# Tuning a minibinder for a DUF1579 protein

Our target is a DUF1579 domain-containing protein from a Flavobacteriales bacterium.

Target sequence: MLRGHLLSILFAAAIATQAVAQDDMRYFVGTWNFSISAPGNTTDKADLTGMWHVENGLDSALALVGRVVLNDGPNAQGGVFTRELITYDAYLKMYTRTIVTNAGSHYAFTSLGWQGDKLTWIGRQHAETSAVELREEIERTGPDSFDAVFYRKDGEEWLVQSREKLDRMKP

Starting binder: MTEEEKKAVEEAKKEFLERLKKIVGDDVDKYEISYKARPAKQDGKDYLSILFIGAGKKDGKIIFLIFIFKIKKK

Every structure and binding outcome here comes from computation, and none has been measured.

## Glu11→Ala + Lys45→Asp

We begin with the binder's helix residue Glu11, which has no steady target contact, and its second-strand Lys45, which forms a salt bridge with target Glu157. This variant is predicted to bind far worse than the parent, our best design so far, and has no reliable pose. Facing glutamate with another acid is the likely problem, though the mutations aren't separated.

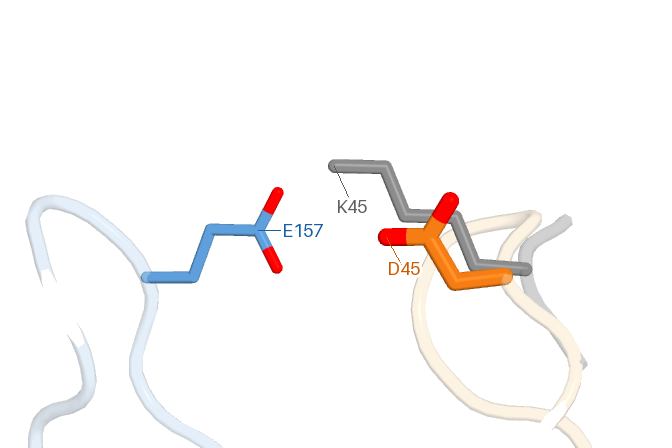
Lys45→Asp beside target Glu157, with the old side chain gray, the new one orange and the target blue. Each close-up shows one of several predicted models, with close polar atoms joined by dashes; the text counts only contacts that most of the models share.

## Ser49→Val + Ile68→Tyr

Ser49, on the second strand, hydrogen-bonds to the backbone of target Pro39, while Ile68, on the third, rests against target Ala38. Predicted binding is far worse. No dependable complex emerges; valine cannot make that bond, and tyrosine may crowd the loop.

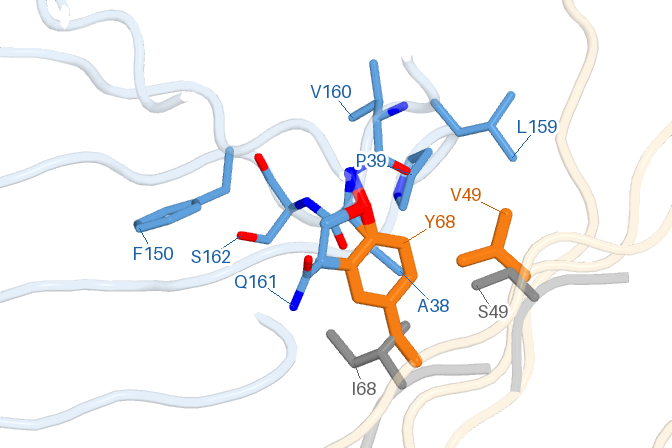
Ser49→Val + Ile68→Tyr with target Ala38, Pro39 and Leu159 through Ser162.

## Ile68→Leu

Now only Ile68, the neighbor of target Ala38, changes. The variant is predicted to bind far worse, and its placement is uncertain. Leucine merely moves a branch, so shape may matter in this parent, but the contacts don't explain so large a drop.

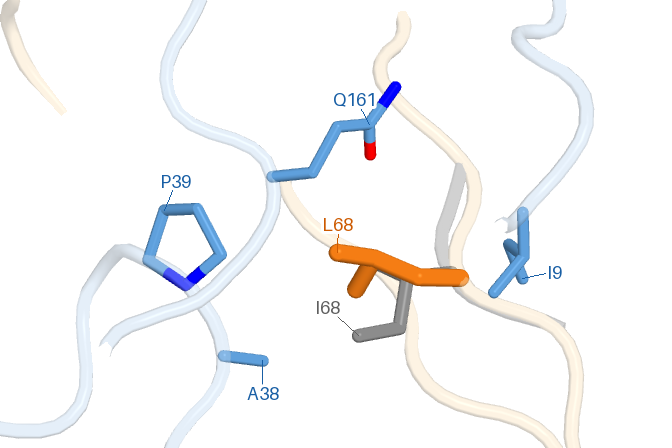
Ile68→Leu with target Ala38, Pro39 and Gln161.

## Ser49→Met + Ile68→Thr

Again we replace the residues touching target Pro39 and Ala38. The prediction is far worse binding, without a settled pose. Methionine may be too long and threonine too polar, and either could be responsible.

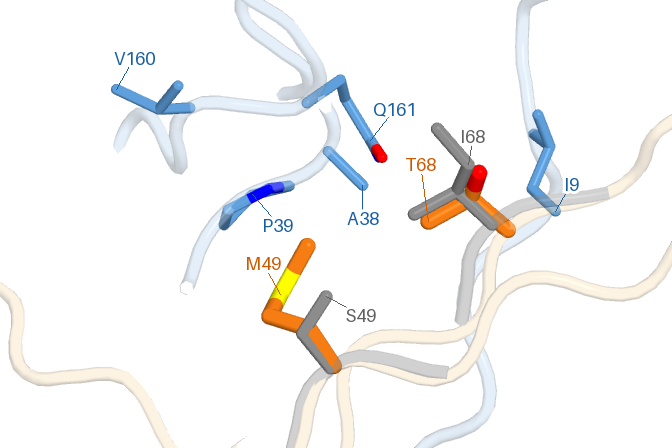
Ser49→Met + Ile68→Thr near target Ala38, Pro39, Val160 and Gln161.

## Leu51→Lys

Leu51, on the second strand, lies against target Asp47. With lysine there, the design is predicted to bind far worse and finds no convincing placement. The binder's Lys36 and Arg38 already pair with that aspartate, so another positive charge may crowd them while sacrificing nonpolar packing.

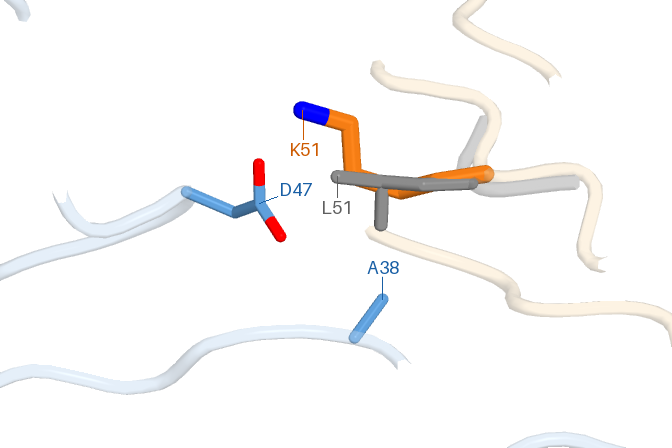
Leu51→Lys beside target Ala38 and Asp47.

## Leu65→Ile

On the third strand, Leu65 just grazes target Ala103. This variant is predicted to bind worse. Yet Ile65 sits more fully against that alanine, and binder Ile63 gains contact with target Asn102. The added contacts don't account for the result.

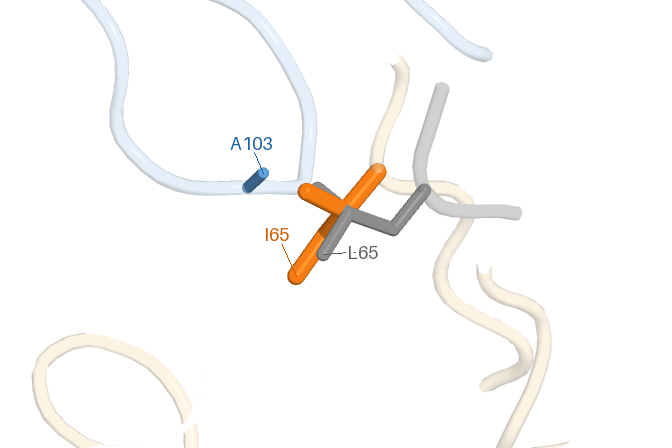
Leu65→Ile next to target Ala103.

## Gln42→Glu

Gln42, on the first strand, lies against target Leu159 and Val160 and hydrogen-bonds to the target backbone at Trp158 and Val160. Modelled binding becomes far worse, with no trustworthy pose. Glutamate keeps the size but adds charge and cannot donate a hydrogen bond, which probably suits this strand edge poorly.

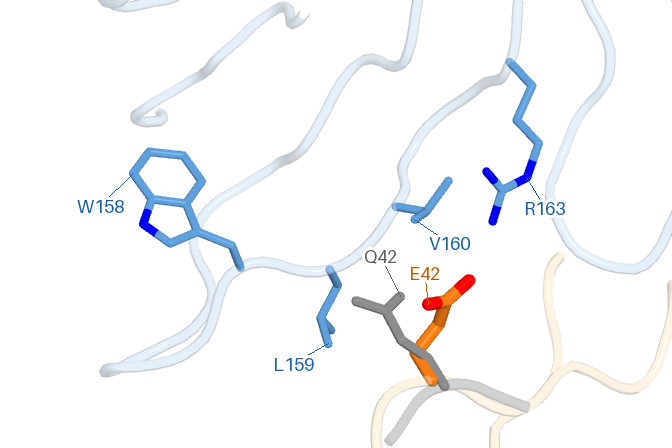
Gln42→Glu with target Trp158, Leu159 and Val160.

## Glu11→Met + Lys36→Ile

Glu11 has no regular partner on the target, whereas first-strand Lys36 forms a salt bridge with target Asp47. The pair gives far worse predicted binding and no clear docking position. Losing the bridge is a plausible cause, although the helix mutation may contribute.

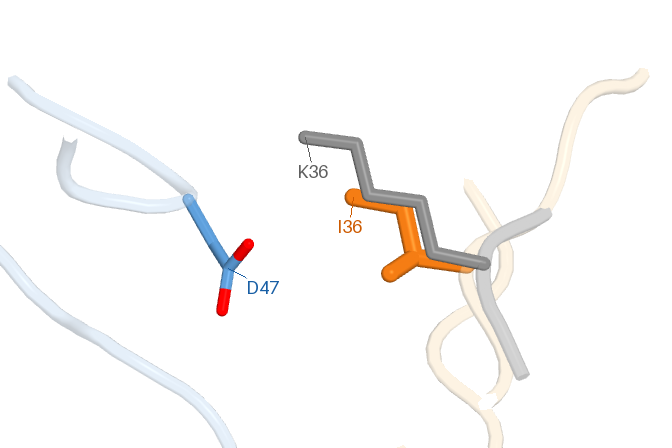
Lys36→Ile beside target Asp47.

## Lys22→Arg + Lys70→Gln

Lys22, in the helix, makes a salt bridge with target Glu128. Third-strand Lys70 touches target Pro39 and Leu159 and hydrogen-bonds to the backbone of target Val160. This variant is predicted to bind better and becomes the parent.

Gln70 leaves the proline, keeps the other contacts and adds a hydrogen bond to target Gln161. Arg22 only brushes the glutamate, and binder Gln42 loses its bond to target Trp158. A neutral amide, able to donate and accept, may suit this strand, but we can't credit either mutation alone.

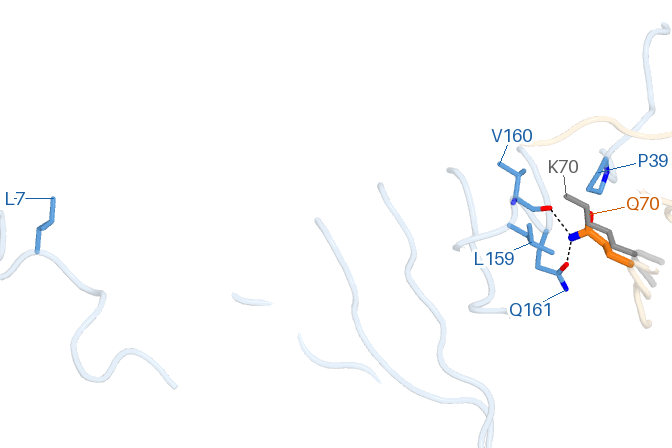
Lys70→Gln with target Pro39, Leu159, Val160 and Gln161.

## Leu51→Lys + Ile62→Thr

Leu51 meets target Asp47, and third-strand Ile62 meets target Gln77. Against the new parent, predicted binding is far worse, and the pose is unresolved. Given its earlier showing, Lys51 could explain this by itself, so we learn little about threonine.

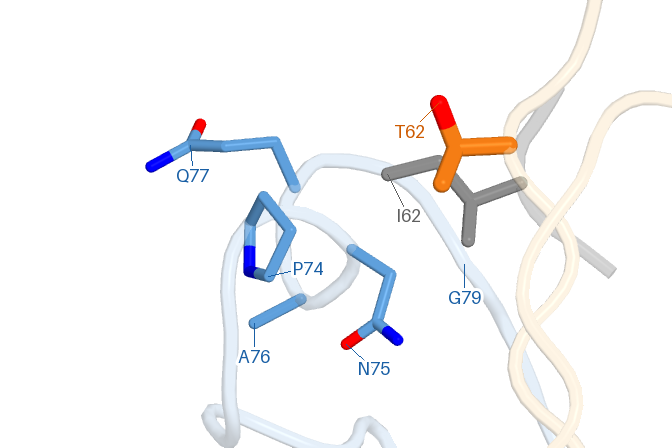
Ile62→Thr near target Pro74, Gln77 and Gly79.

## Ile63→Leu

Ile63, on the third strand, rests against target Asn102. The leucine variant is predicted to bind better, so we carry it forward. Leu63 retains that contact and also reaches target Ala103, suggesting that branching farther from the backbone fits this loop more closely.

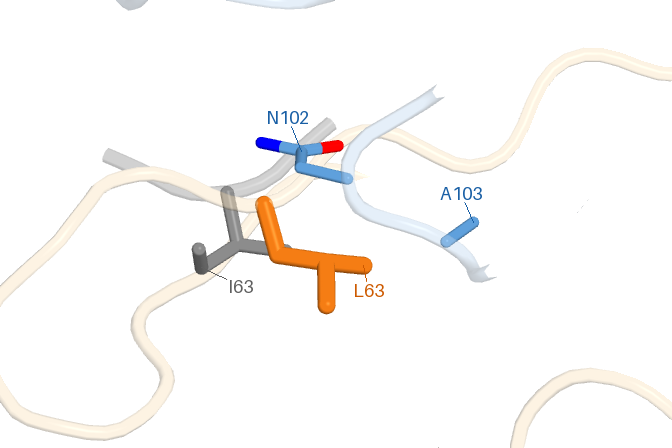
Ile63→Leu with target Asn102 and Ala103.

## Ile62→Phe + Leu63→Lys

Ile62 touches target Gln77 and Gly79, and its backbone hydrogen-bonds to target Asn102. Leu63 covers target Asn102 and Ala103. Together, the mutations make predicted binding worse.

Phe62 now meets target Gly78, and Lys63 scarcely reaches the asparagine. Binder positions 62 and 64 lose their backbone bonds to it, and Phe64 leaves target Gly79. Added bulk, added charge or both may displace this stretch of strand.

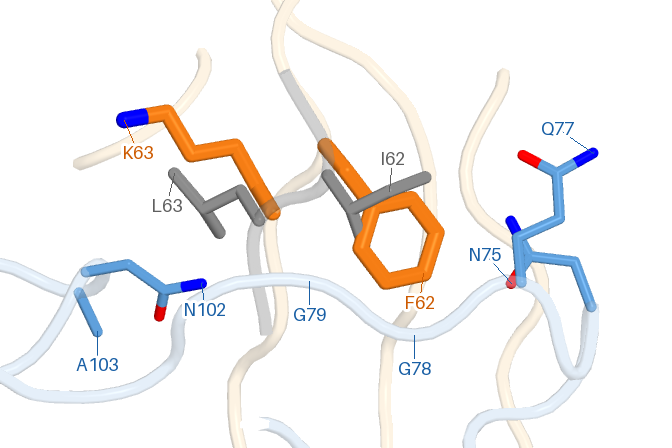
Ile62→Phe + Leu63→Lys with target Gln77 through Gly79, Asn102 and Ala103.

## Ala40→Ile + Ser49→Ala

First-strand Ala40 touches target Pro39, as does Ser49 with its hydrogen bond. The variant is predicted to bind about as well as the parent, which we keep.

Both new residues still contact the proline, but the hydrogen bond is gone. Binder Asp43 also comes near the like-charged target Glu157, while Lys45 loses its packing there. Either the serine's bond is dispensable, or gains and losses cancel.

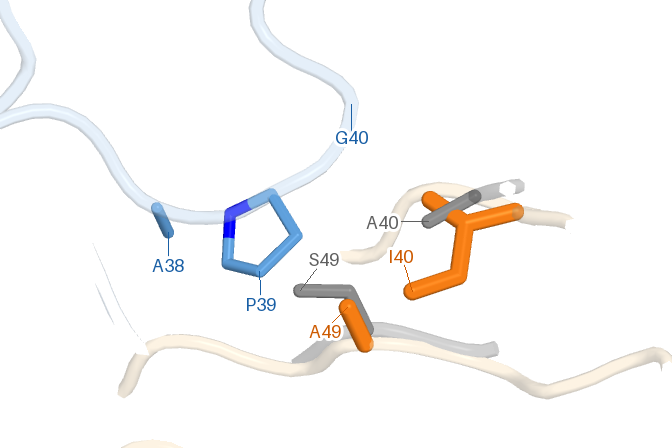
Ala40→Ile + Ser49→Ala beside target Ala38, Pro39 and Gly40.

## Arg38→Met + Ile66→Thr

Arg38, on the first strand, lies along target Gly40 and Asn41 and forms a salt bridge with target Asp47. Third-strand Ile66 nestles against target Leu48 and Phe81. We get far worse predicted binding and no well-defined complex. Removing the charge and putting a hydroxyl on a hydrophobic patch could each be costly.

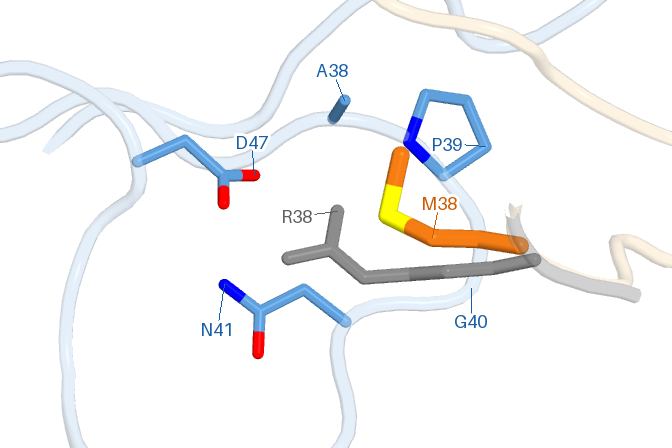
Arg38→Met with target Gly40, Asn41 and Asp47.

## Phe64→Tyr + Ile68→Leu

Third-strand Phe64 contacts target Leu70, Gly79 and Phe81, with its backbone bonded to target Asn102. In this parent, Ile68 touches target Gln161. The variant is predicted to bind better and takes over as parent.

Tyr64 keeps those contacts, adds target Asp72 and Val80, and hydrogen-bonds to the target backbone at Asp72 and Gly79. Leu68 reaches target Pro39 as well as Gln161, while binder Ile62 leaves target Gln77. The new hydroxyl is an attractive explanation, but it isn't tested alone. Remember that Ile68→Leu gives far worse predicted binding in the starting design, so its effect apparently depends on the surrounding sequence.

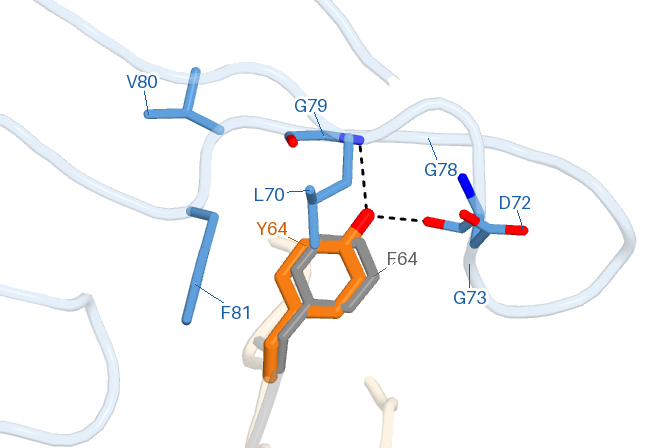
Phe64→Tyr among target Leu70, Asp72, Gly79, Val80 and Phe81.

## Ile62→Phe + Leu68→Val

Ile62 now sits against target Pro74 and Gly78, and Leu68 against target Pro39 and Gln161. This combination is predicted to bind worse.

Phe62 shifts to target Gln77 while keeping its backbone bond to target Asn102, and Val68 makes only glancing contacts. Binder Glu32 and Ala55 lose target Pro74, and Glu32 also loses its bond to the backbone of target Asn75. The ring may disturb that loop, and valine may be too short.

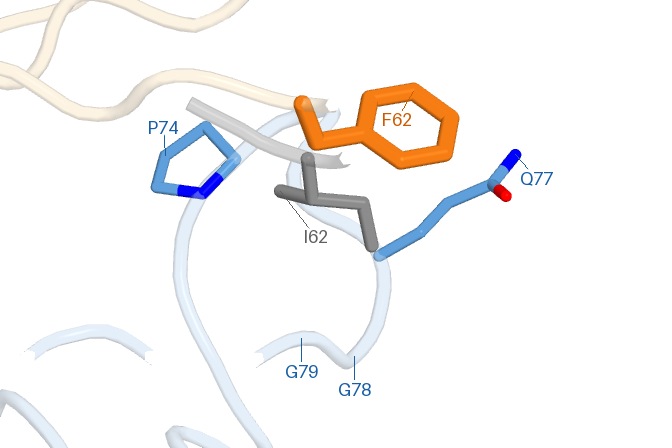
Ile62→Phe with target Pro74, Gln77, Gly78 and Gly79.

## The resulting design

Our best design carries Lys22→Arg + Ile63→Leu + Phe64→Tyr + Ile68→Leu + Lys70→Gln. It is predicted to bind far better than the start, with a confidently modelled interface.

Final binder: MTEEEKKAVEEAKKEFLERLKRIVGDDVDKYEISYKARPAKQDGKDYLSILFIGAGKKDGKILYLIFLFQIKKK

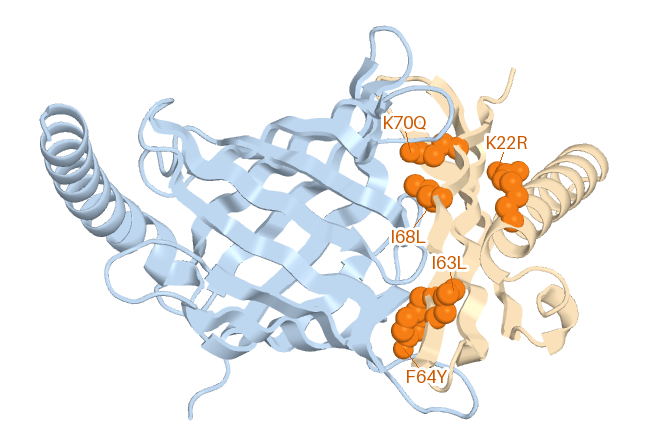
The whole final complex, with the target pale blue, the binder pale orange and side chains that differ from the start as orange spheres.

So what does this target want? The predictions favor three binder strands presenting a hydrophobic center: Leu51 against target Ala38 and Asp47, Ile53 and Ile66 against target Leu48, and Ile66 and Tyr64 against target Phe81. The tyrosine also hydrogen-bonds to the target's backbone. Leucine is favored at binder position 63, while the choice between leucine and isoleucine at 68 seems to depend on context.

Around that center, the favored designs keep positive side chains at 36 and 38 for target Asp47, and at 45 for target Glu157. Neutral amides at 42 and 70 bond to the backbone of target Val160, and position 49 stays small.

The predictions argue most directly against glutamate at 42, lysine at 51 and isoleucine at 65. With less certainty, because the mutations come in pairs, they discourage an acid at 45, bulk at 49, phenylalanine at 62, lysine at 63, threonine at 66, and tyrosine, threonine or valine at 68.